Interviewer: The target is a DUF982 domain-containing protein from Mesorhizobium.

Target sequence: MRDEQFDVPVTIESERTGRRLSVTRTVQAASLLVDKWPNEKRGPKYRAALKAMMDAMEQRRAVGTARRAFTAAAKEAHVFVREGRR

Starting nanobody, numbered sequentially: EVQLVESGGGLVQPGGSLRLSCAASGRTSSVFVAGWYRQAPGKGRELVAGIFVRAGFTGYADSVKGRFTISRDNAKNTLYLQMNSLRPEDTAVYYCAFLTLNEDGGDLEPYRYWGQGTLVTVSS

Here is the predicted structure of the unmutated complex.
Amino acid sequence: MRDEQFDVPVTIESERTGRRLSVTRTVQAASLLVDKWPNEKRGPKYRAALKAMMDAMEQRRAVGTARRAFTAAAKEAHVFVREGRR
Amino acid sequence: EVQLVESGGGLVQPGGSLRLSCAASGRTSSVFVAGWYRQAPGKGRELVAGIFVRAGFTGYADSVKGRFTISRDNAKNTLYLQMNSLRPEDTAVYYCAFLTLNEDGGDLEPYRYWGQGTLVTVSS
């Protein structure tokens, strides 16, 4: 499995701390999903995002498609801020 | 600092089953993702099954989905691959691999470890 860079950054915000984080890499996104994602917010988009990260890290899915899956998980969890810099 | 030893390979007839084991030792608490890969003659190494260890989330290659099951025994630090309904195209050397992740200092430092492989032959 290789770490891959997203086509654009995805900005998320923790509801617990209010801190924003720019997510730019597949391993980074997977780490957040595995270790930092609240259990109560792990719905269908969360599971799809984990699958997409695994596939992208094995070059079996385009990185842009994986990034969009991560964005959908962030929206499901109500932590999404934006895609891109502005 | 992680050592991986595969076992359970062998010769089996089409439609048969095998269970592969991957015994892990060393600093296994930092394992982030584990997986089974295979390499058929004349082909590249491909992931057949993976698990995000702390989330318990499993993923499969389309060619093995519904036939193969990845699982982990936390008490024994052992990764398994249950292979059912085996086909001749499943013939390959099977490798387990672990990816560890260091989160110290805010930088992610992935490290990958491989076993030495176990041969699976599916033939009449």

All structures and binding effects discussed here are computed, not measured.

True or false: D107I in the binder's CDR3 strengthens binding.

Designer: True, binding is predicted to improve, and this mutant becomes the incumbent. Neither aspartate nor isoleucine makes a lasting contact with the target, so the contacts don't explain the gain.

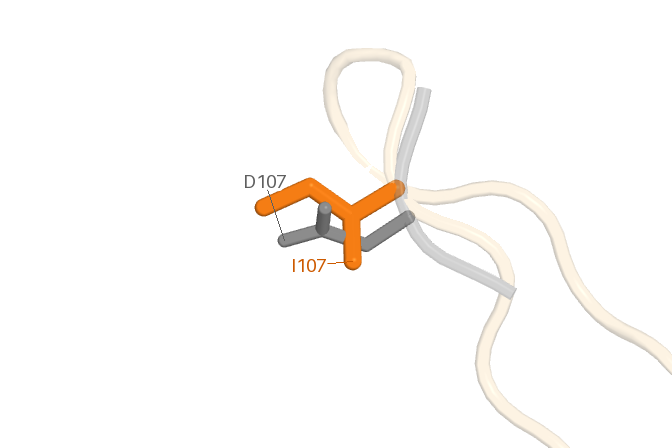
D107I, with the old side chain gray and the new one orange; target residues, blue in these close-ups, are too distant to appear. Dashes in these pictures mark polar contacts in a single prediction; the text counts only contacts that most of the models share.

Interviewer: Characterise the effect of L108I, next along the loop.

Designer: Neutral: predicted binding is about the same, so the incumbent stays. Leucine rests against target Q28, while isoleucine only grazes V27, Q28 and S31. Binder R112 also ends up near the target's R2, a like charge.

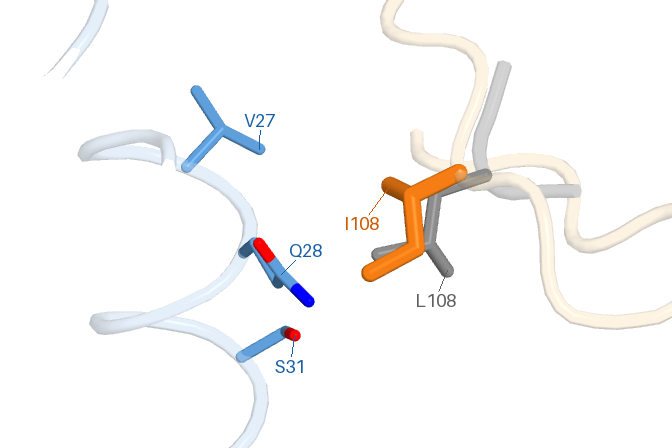
L108I beside target V27, Q28 and S31.

Interviewer: I'm worried R54K in CDR2 might wreck binding. Should I be?

Designer: Yes, binding is predicted to worsen, so arginine stays. Both residues form a salt bridge with target D35, so charge alone seems insufficient. Arginine's broad guanidinium group may meet the carboxylate with better geometry.

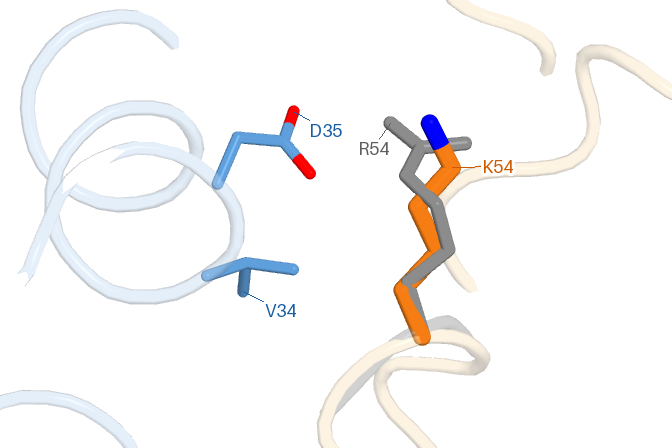
R54K with target V34 and D35.

Interviewer: Is L108H likely to be harmful?

Designer: No, it is predicted to be neutral, and the incumbent stands. Histidine gives up leucine's contact with target Q28 and finds no stable replacement, while binder I107 now lies against target V27. That may compensate, or the Q28 contact may matter little.

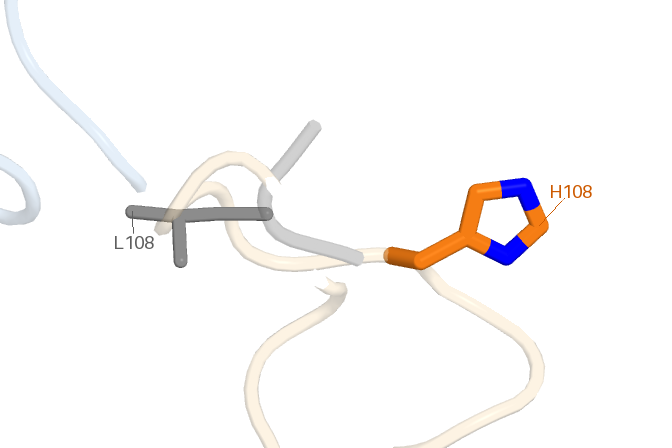
L108H, with the old binder overlaid on the new pose and no target residue near enough to draw.

Interviewer: Should I expect F57W in CDR2 to leave binding intact, or change it?

Designer: Change it, much for the worse in the prediction, so it is dropped. Phenylalanine lies against target R47, L50 and K51. Tryptophan keeps the last two but trades R47 for M54, and binder F52 picks up target M57. The larger ring may force a less comfortable fit along this helix.

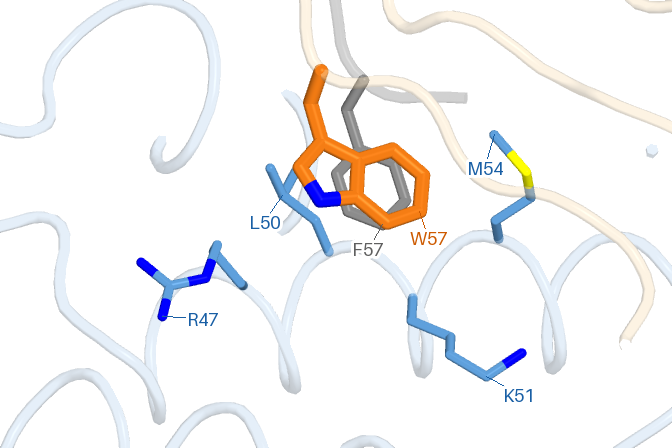
F57W with target R47, L50, K51 and M54.

Interviewer: True or false: F52Y, also in CDR2, strengthens binding.

Designer: False; predicted binding is far weaker, and we keep phenylalanine. Its ring sits on a nonpolar patch formed by target A30, V34, L50 and M54. With tyrosine, no reliable pose emerges. The patch probably offers the added hydroxyl neither room nor a hydrogen-bond partner.

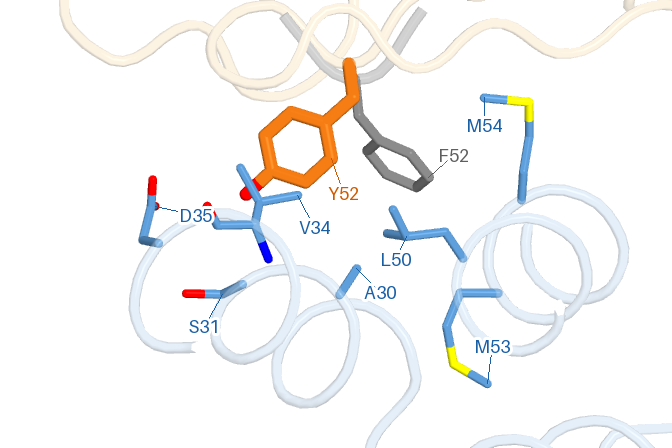
F52Y overlaid on the earlier pose, with target residues including A30, V34, L50 and M54.

Interviewer: What is the effect of L101F in CDR3?

Designer: Unfavourable: modelled binding suffers, so leucine remains. It nestles against target V27, whereas phenylalanine holds no consistent contact. The flat ring may be unable to settle where the branched chain does.

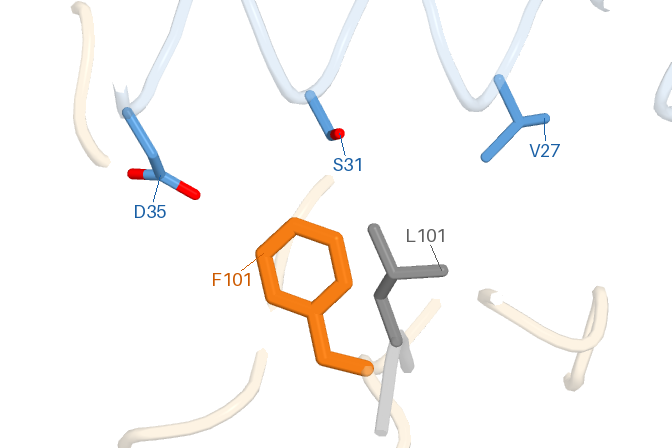
L101F near target V27, S31 and D35.

Interviewer: Should I worry about G50F in CDR2?

Designer: Yes, predicted binding is much worse, and the mutant is set aside. Glycine only skims target M54. Phenylalanine presses against it, while binder R112 loses its hydrogen bond to the backbone of target M1. I infer that the ring wedges into a tight space and shifts the binder.

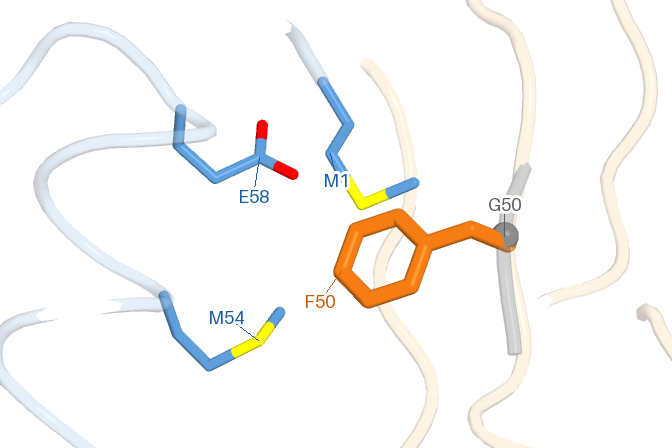
G50F with target M1, M54 and E58, the old binder overlaid on the new pose.

Interviewer: Is F52L likely to be harmful?

Designer: Yes, very harmful by prediction, so F52 stays. Leucine is nonpolar too, yet it yields no dependable pose. Covering the target patch from A30 and V34 across to L50 and M54 seems to take the ring's size and shape.

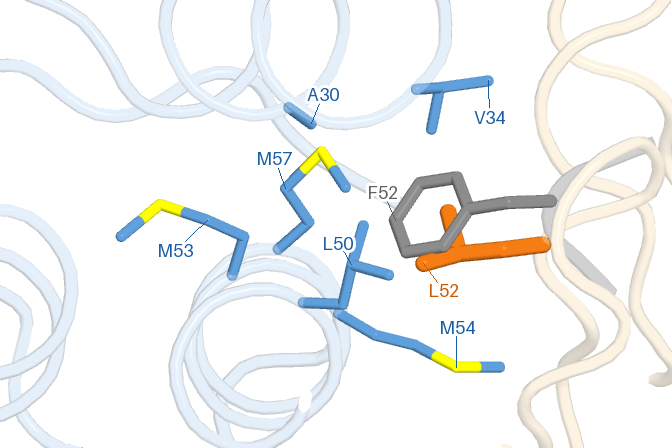
F52L with target residues including A30, V34, L50 and M54.

Interviewer: Would F52H leave binding intact, or change it?

Designer: Change it: predicted binding falls sharply, and the incumbent holds. Again the complex cannot be placed with confidence. Histidine offers a ring, but a smaller, polar one. Taken with tyrosine and leucine, this suggests the patch wants a fully nonpolar aromatic side chain.

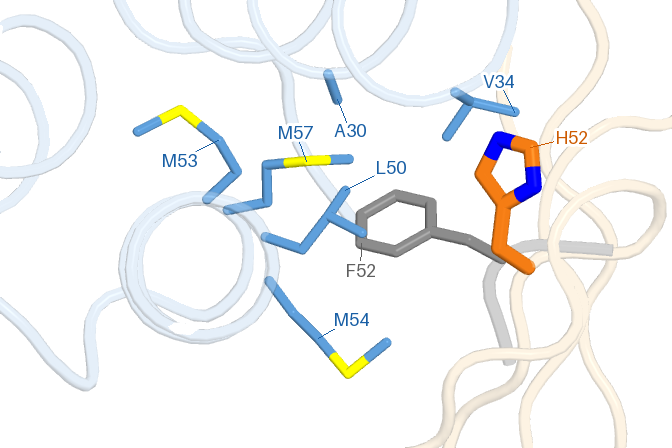
F52H overlaid on the earlier pose, with target residues including A30, V34, L50 and M54.

Interviewer: True or false: A55F in CDR2 strengthens binding.

Designer: False; binding is expected to be far weaker, so alanine stays. Its methyl group tucks against target V34, and the mutant has no trustworthy pose. There is probably too little space for a ring.

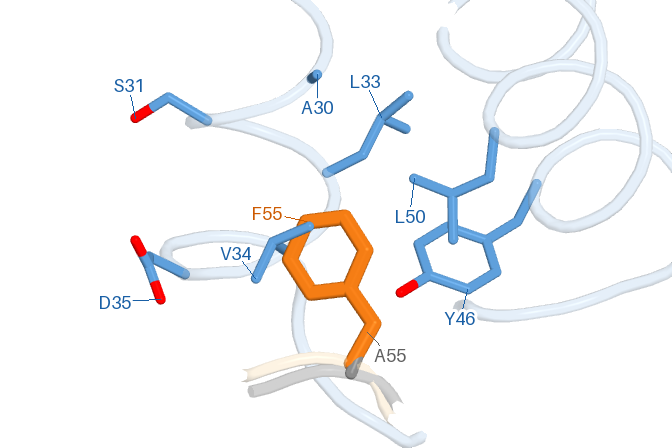
A55F overlaid on the earlier pose, with target residues including V34, Y46 and L50.

Interviewer: How would you characterise R112L in CDR3?

Designer: Favourable: predicted binding improves, and this is the new incumbent, carrying I107 and L112. Arginine lies against target M1 and hydrogen-bonds to its backbone, while leucine only brushes it, so that bond appears dispensable. Removing a positive charge near target R2 may outweigh the lost contact.

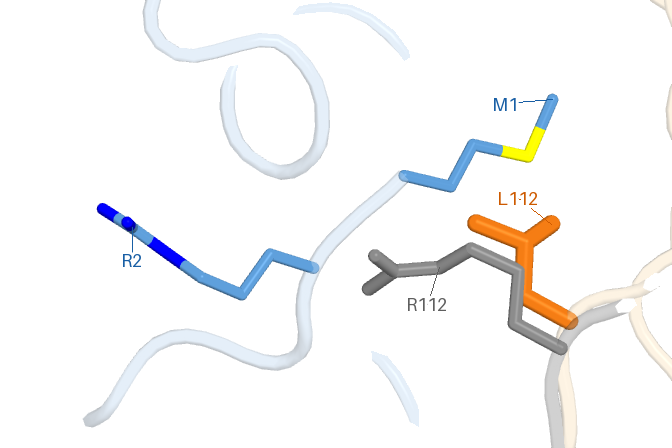
R112L with target M1 and R2.

Interviewer: I'm worried L108M might wreck binding. Should I be?

Designer: No, it is predicted to leave binding much as it is, and we keep leucine. Methionine lets go of target Q28 and makes only glancing contact with S31. As with isoleucine and histidine, this position seems forgiving.

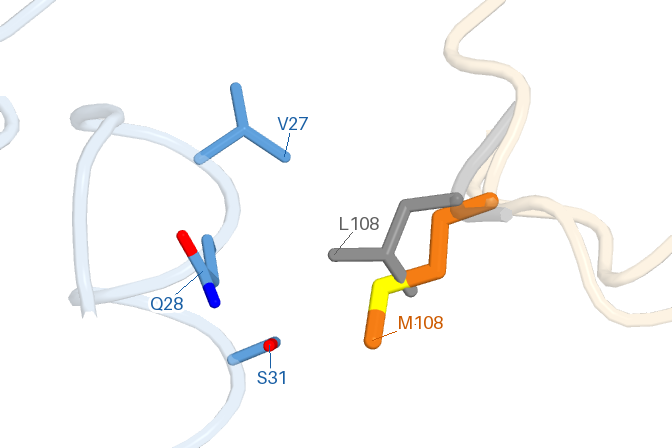
L108M near target V27, Q28 and S31.

Interviewer: Is F57V likely to do harm?

Designer: No, it is predicted to help, and V57 joins I107 and L112 in the incumbent. Valine loses target R47 but still fits against L50 and K51, and binder L108 gains contact with target V27. Given the tryptophan result, a compact nonpolar group may let the binder seat better.

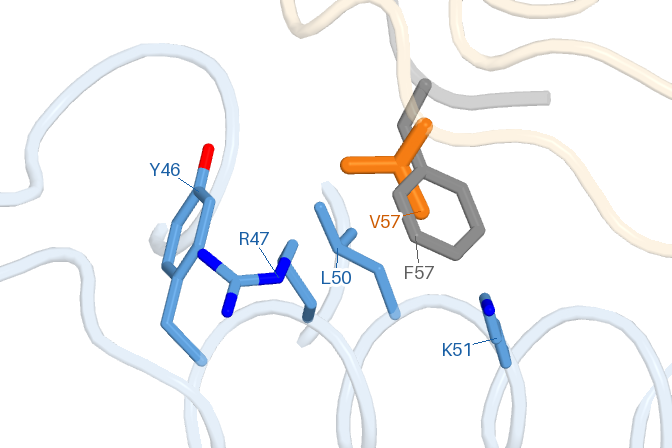
F57V with target Y46, R47, L50 and K51.

Interviewer: Should I expect I107E to preserve binding, or change it?

Designer: Preserve it, by prediction, so isoleucine stays. Neither side chain holds a contact with the target. Since an acidic residue is tolerated here, the earlier gain from D107I is hard to put down simply to removing a negative charge.

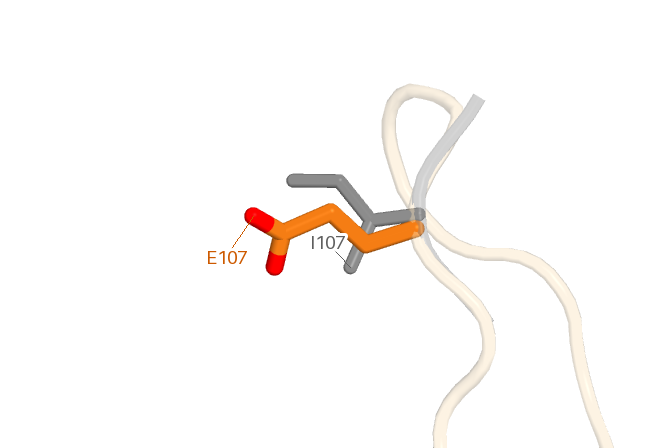
I107E, with no target residue close enough to draw.

Interviewer: True or false: T58I in CDR2 strengthens binding.

Designer: False; predicted binding is essentially unchanged, and threonine remains. Both side chains only just reach target K51, so the extra nonpolar surface probably has little to bury itself against.

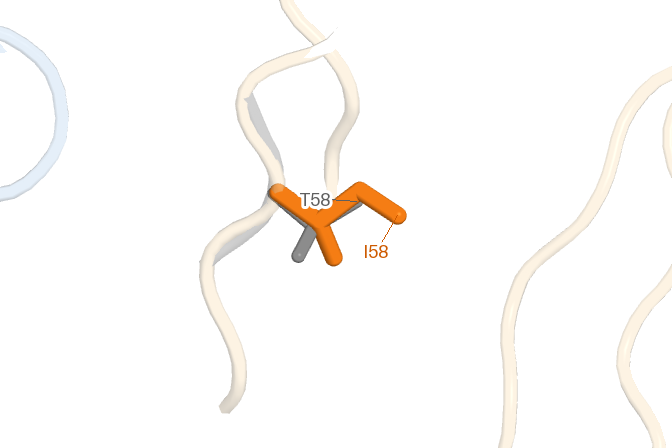
T58I, with no target residue within drawing range.

Interviewer: Characterise the effect of V57S.

Designer: Strongly unfavourable in the prediction, so valine stays. Serine loses target K51 and scarcely reaches L50, and binder L108 comes off target V27. Shrinking this position apparently helps only while enough hydrocarbon remains to meet L50 and the aliphatic stem of K51.

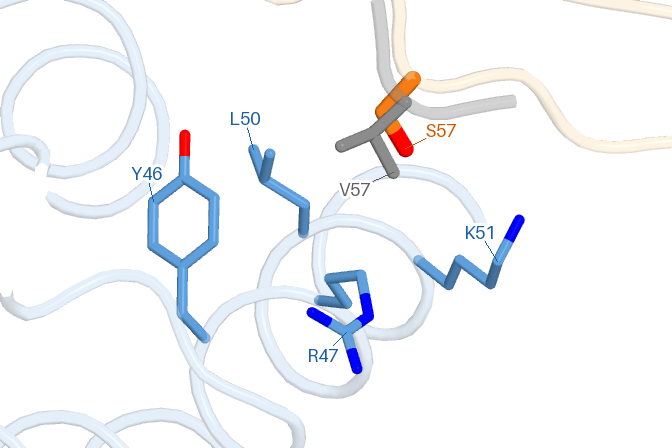
V57S with target Y46, R47, L50 and K51.

Interviewer: Is R54H something to worry about?

Designer: Yes, binding is predicted to worsen greatly, so arginine is retained. Histidine, shorter and mostly uncharged, leans on target V34 instead of forming the salt bridge with D35. Binder L47 gains target M1, while binder L108 loses target Q28. Together with the lysine result, this suggests that the bridge matters and arginine makes it best.

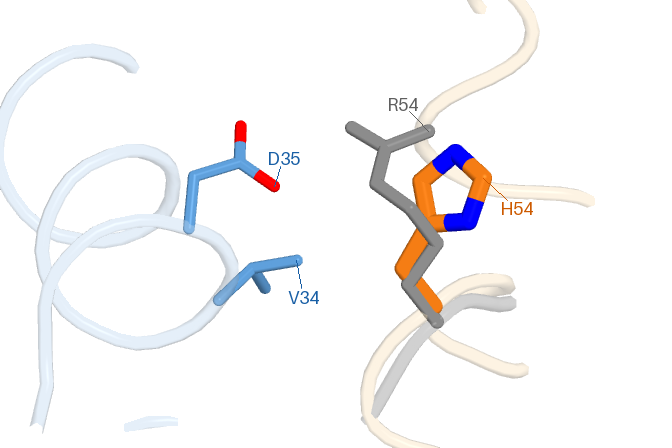
R54H with target V34 and D35.

Interviewer: Is F32L in CDR1 likely to be harmful?

Designer: No, it is expected to be neutral, and the incumbent is unchanged. Leucine keeps target A30 and V34 but loses S31. Binder L47 picks up target M1, and binder L108 loses target V27. Unlike position 52, this site appears content without a ring.

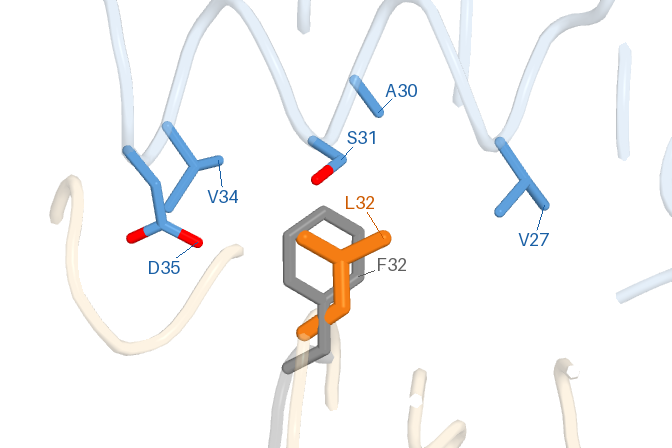
F32L with target residues including A30, S31 and V34.

Interviewer: Which design is best overall?

Designer: The one carrying D107I, R112L and F57V. It has a confidently modelled interface and is predicted to bind far better than the starting nanobody.

Its sequence is: EVQLVESGGGLVQPGGSLRLSCAASGRTSSVFVAGWYRQAPGKGRELVAGIFVRAGVTGYADSVKGRFTISRDNAKNTLYLQMNSLRPEDTAVYYCAFLTLNEDGGILEPYLYWGQGTLVTVSS

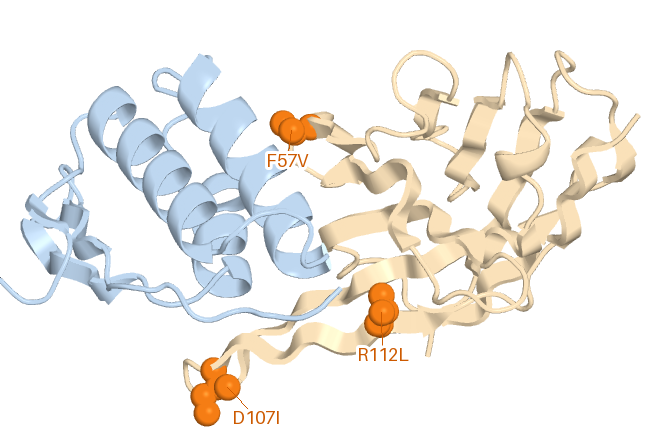
The final complex, with the target pale blue, the binder pale orange and the side chains changed from the start as orange spheres.

Interviewer: So what does this target want from a binder?

Designer: The predictions favour a close nonpolar fit across its helices, with a salt bridge alongside. Binder F52 covers target A30, V34, L50 and M54, and binder R54 pairs with target D35. Neither is matched by any replacement tried. Nearby, the binder does best with little bulk at 50 and 55, a compact hydrophobe such as valine at 57, and leucine rather than phenylalanine at 101, against target V27.

In the framework, binder Y37 hydrogen-bonds to target E58 and the M1 backbone, while binder L47 rests on target M54 and E58 and makes a backbone hydrogen bond to R60. Binder V33 also meets target M1. These three are untested, so their importance is unknown.

Leucine is favoured over arginine at binder position 112, near the target's N-terminus, and isoleucine over aspartate at 107, for unclear reasons. Positions 32, 58 and 108 tolerate the substitutions tried. The predictions advise against large rings at 50, 55, 57 or 101, serine at 57, and trading away F52 or R54, even for chemically similar residues.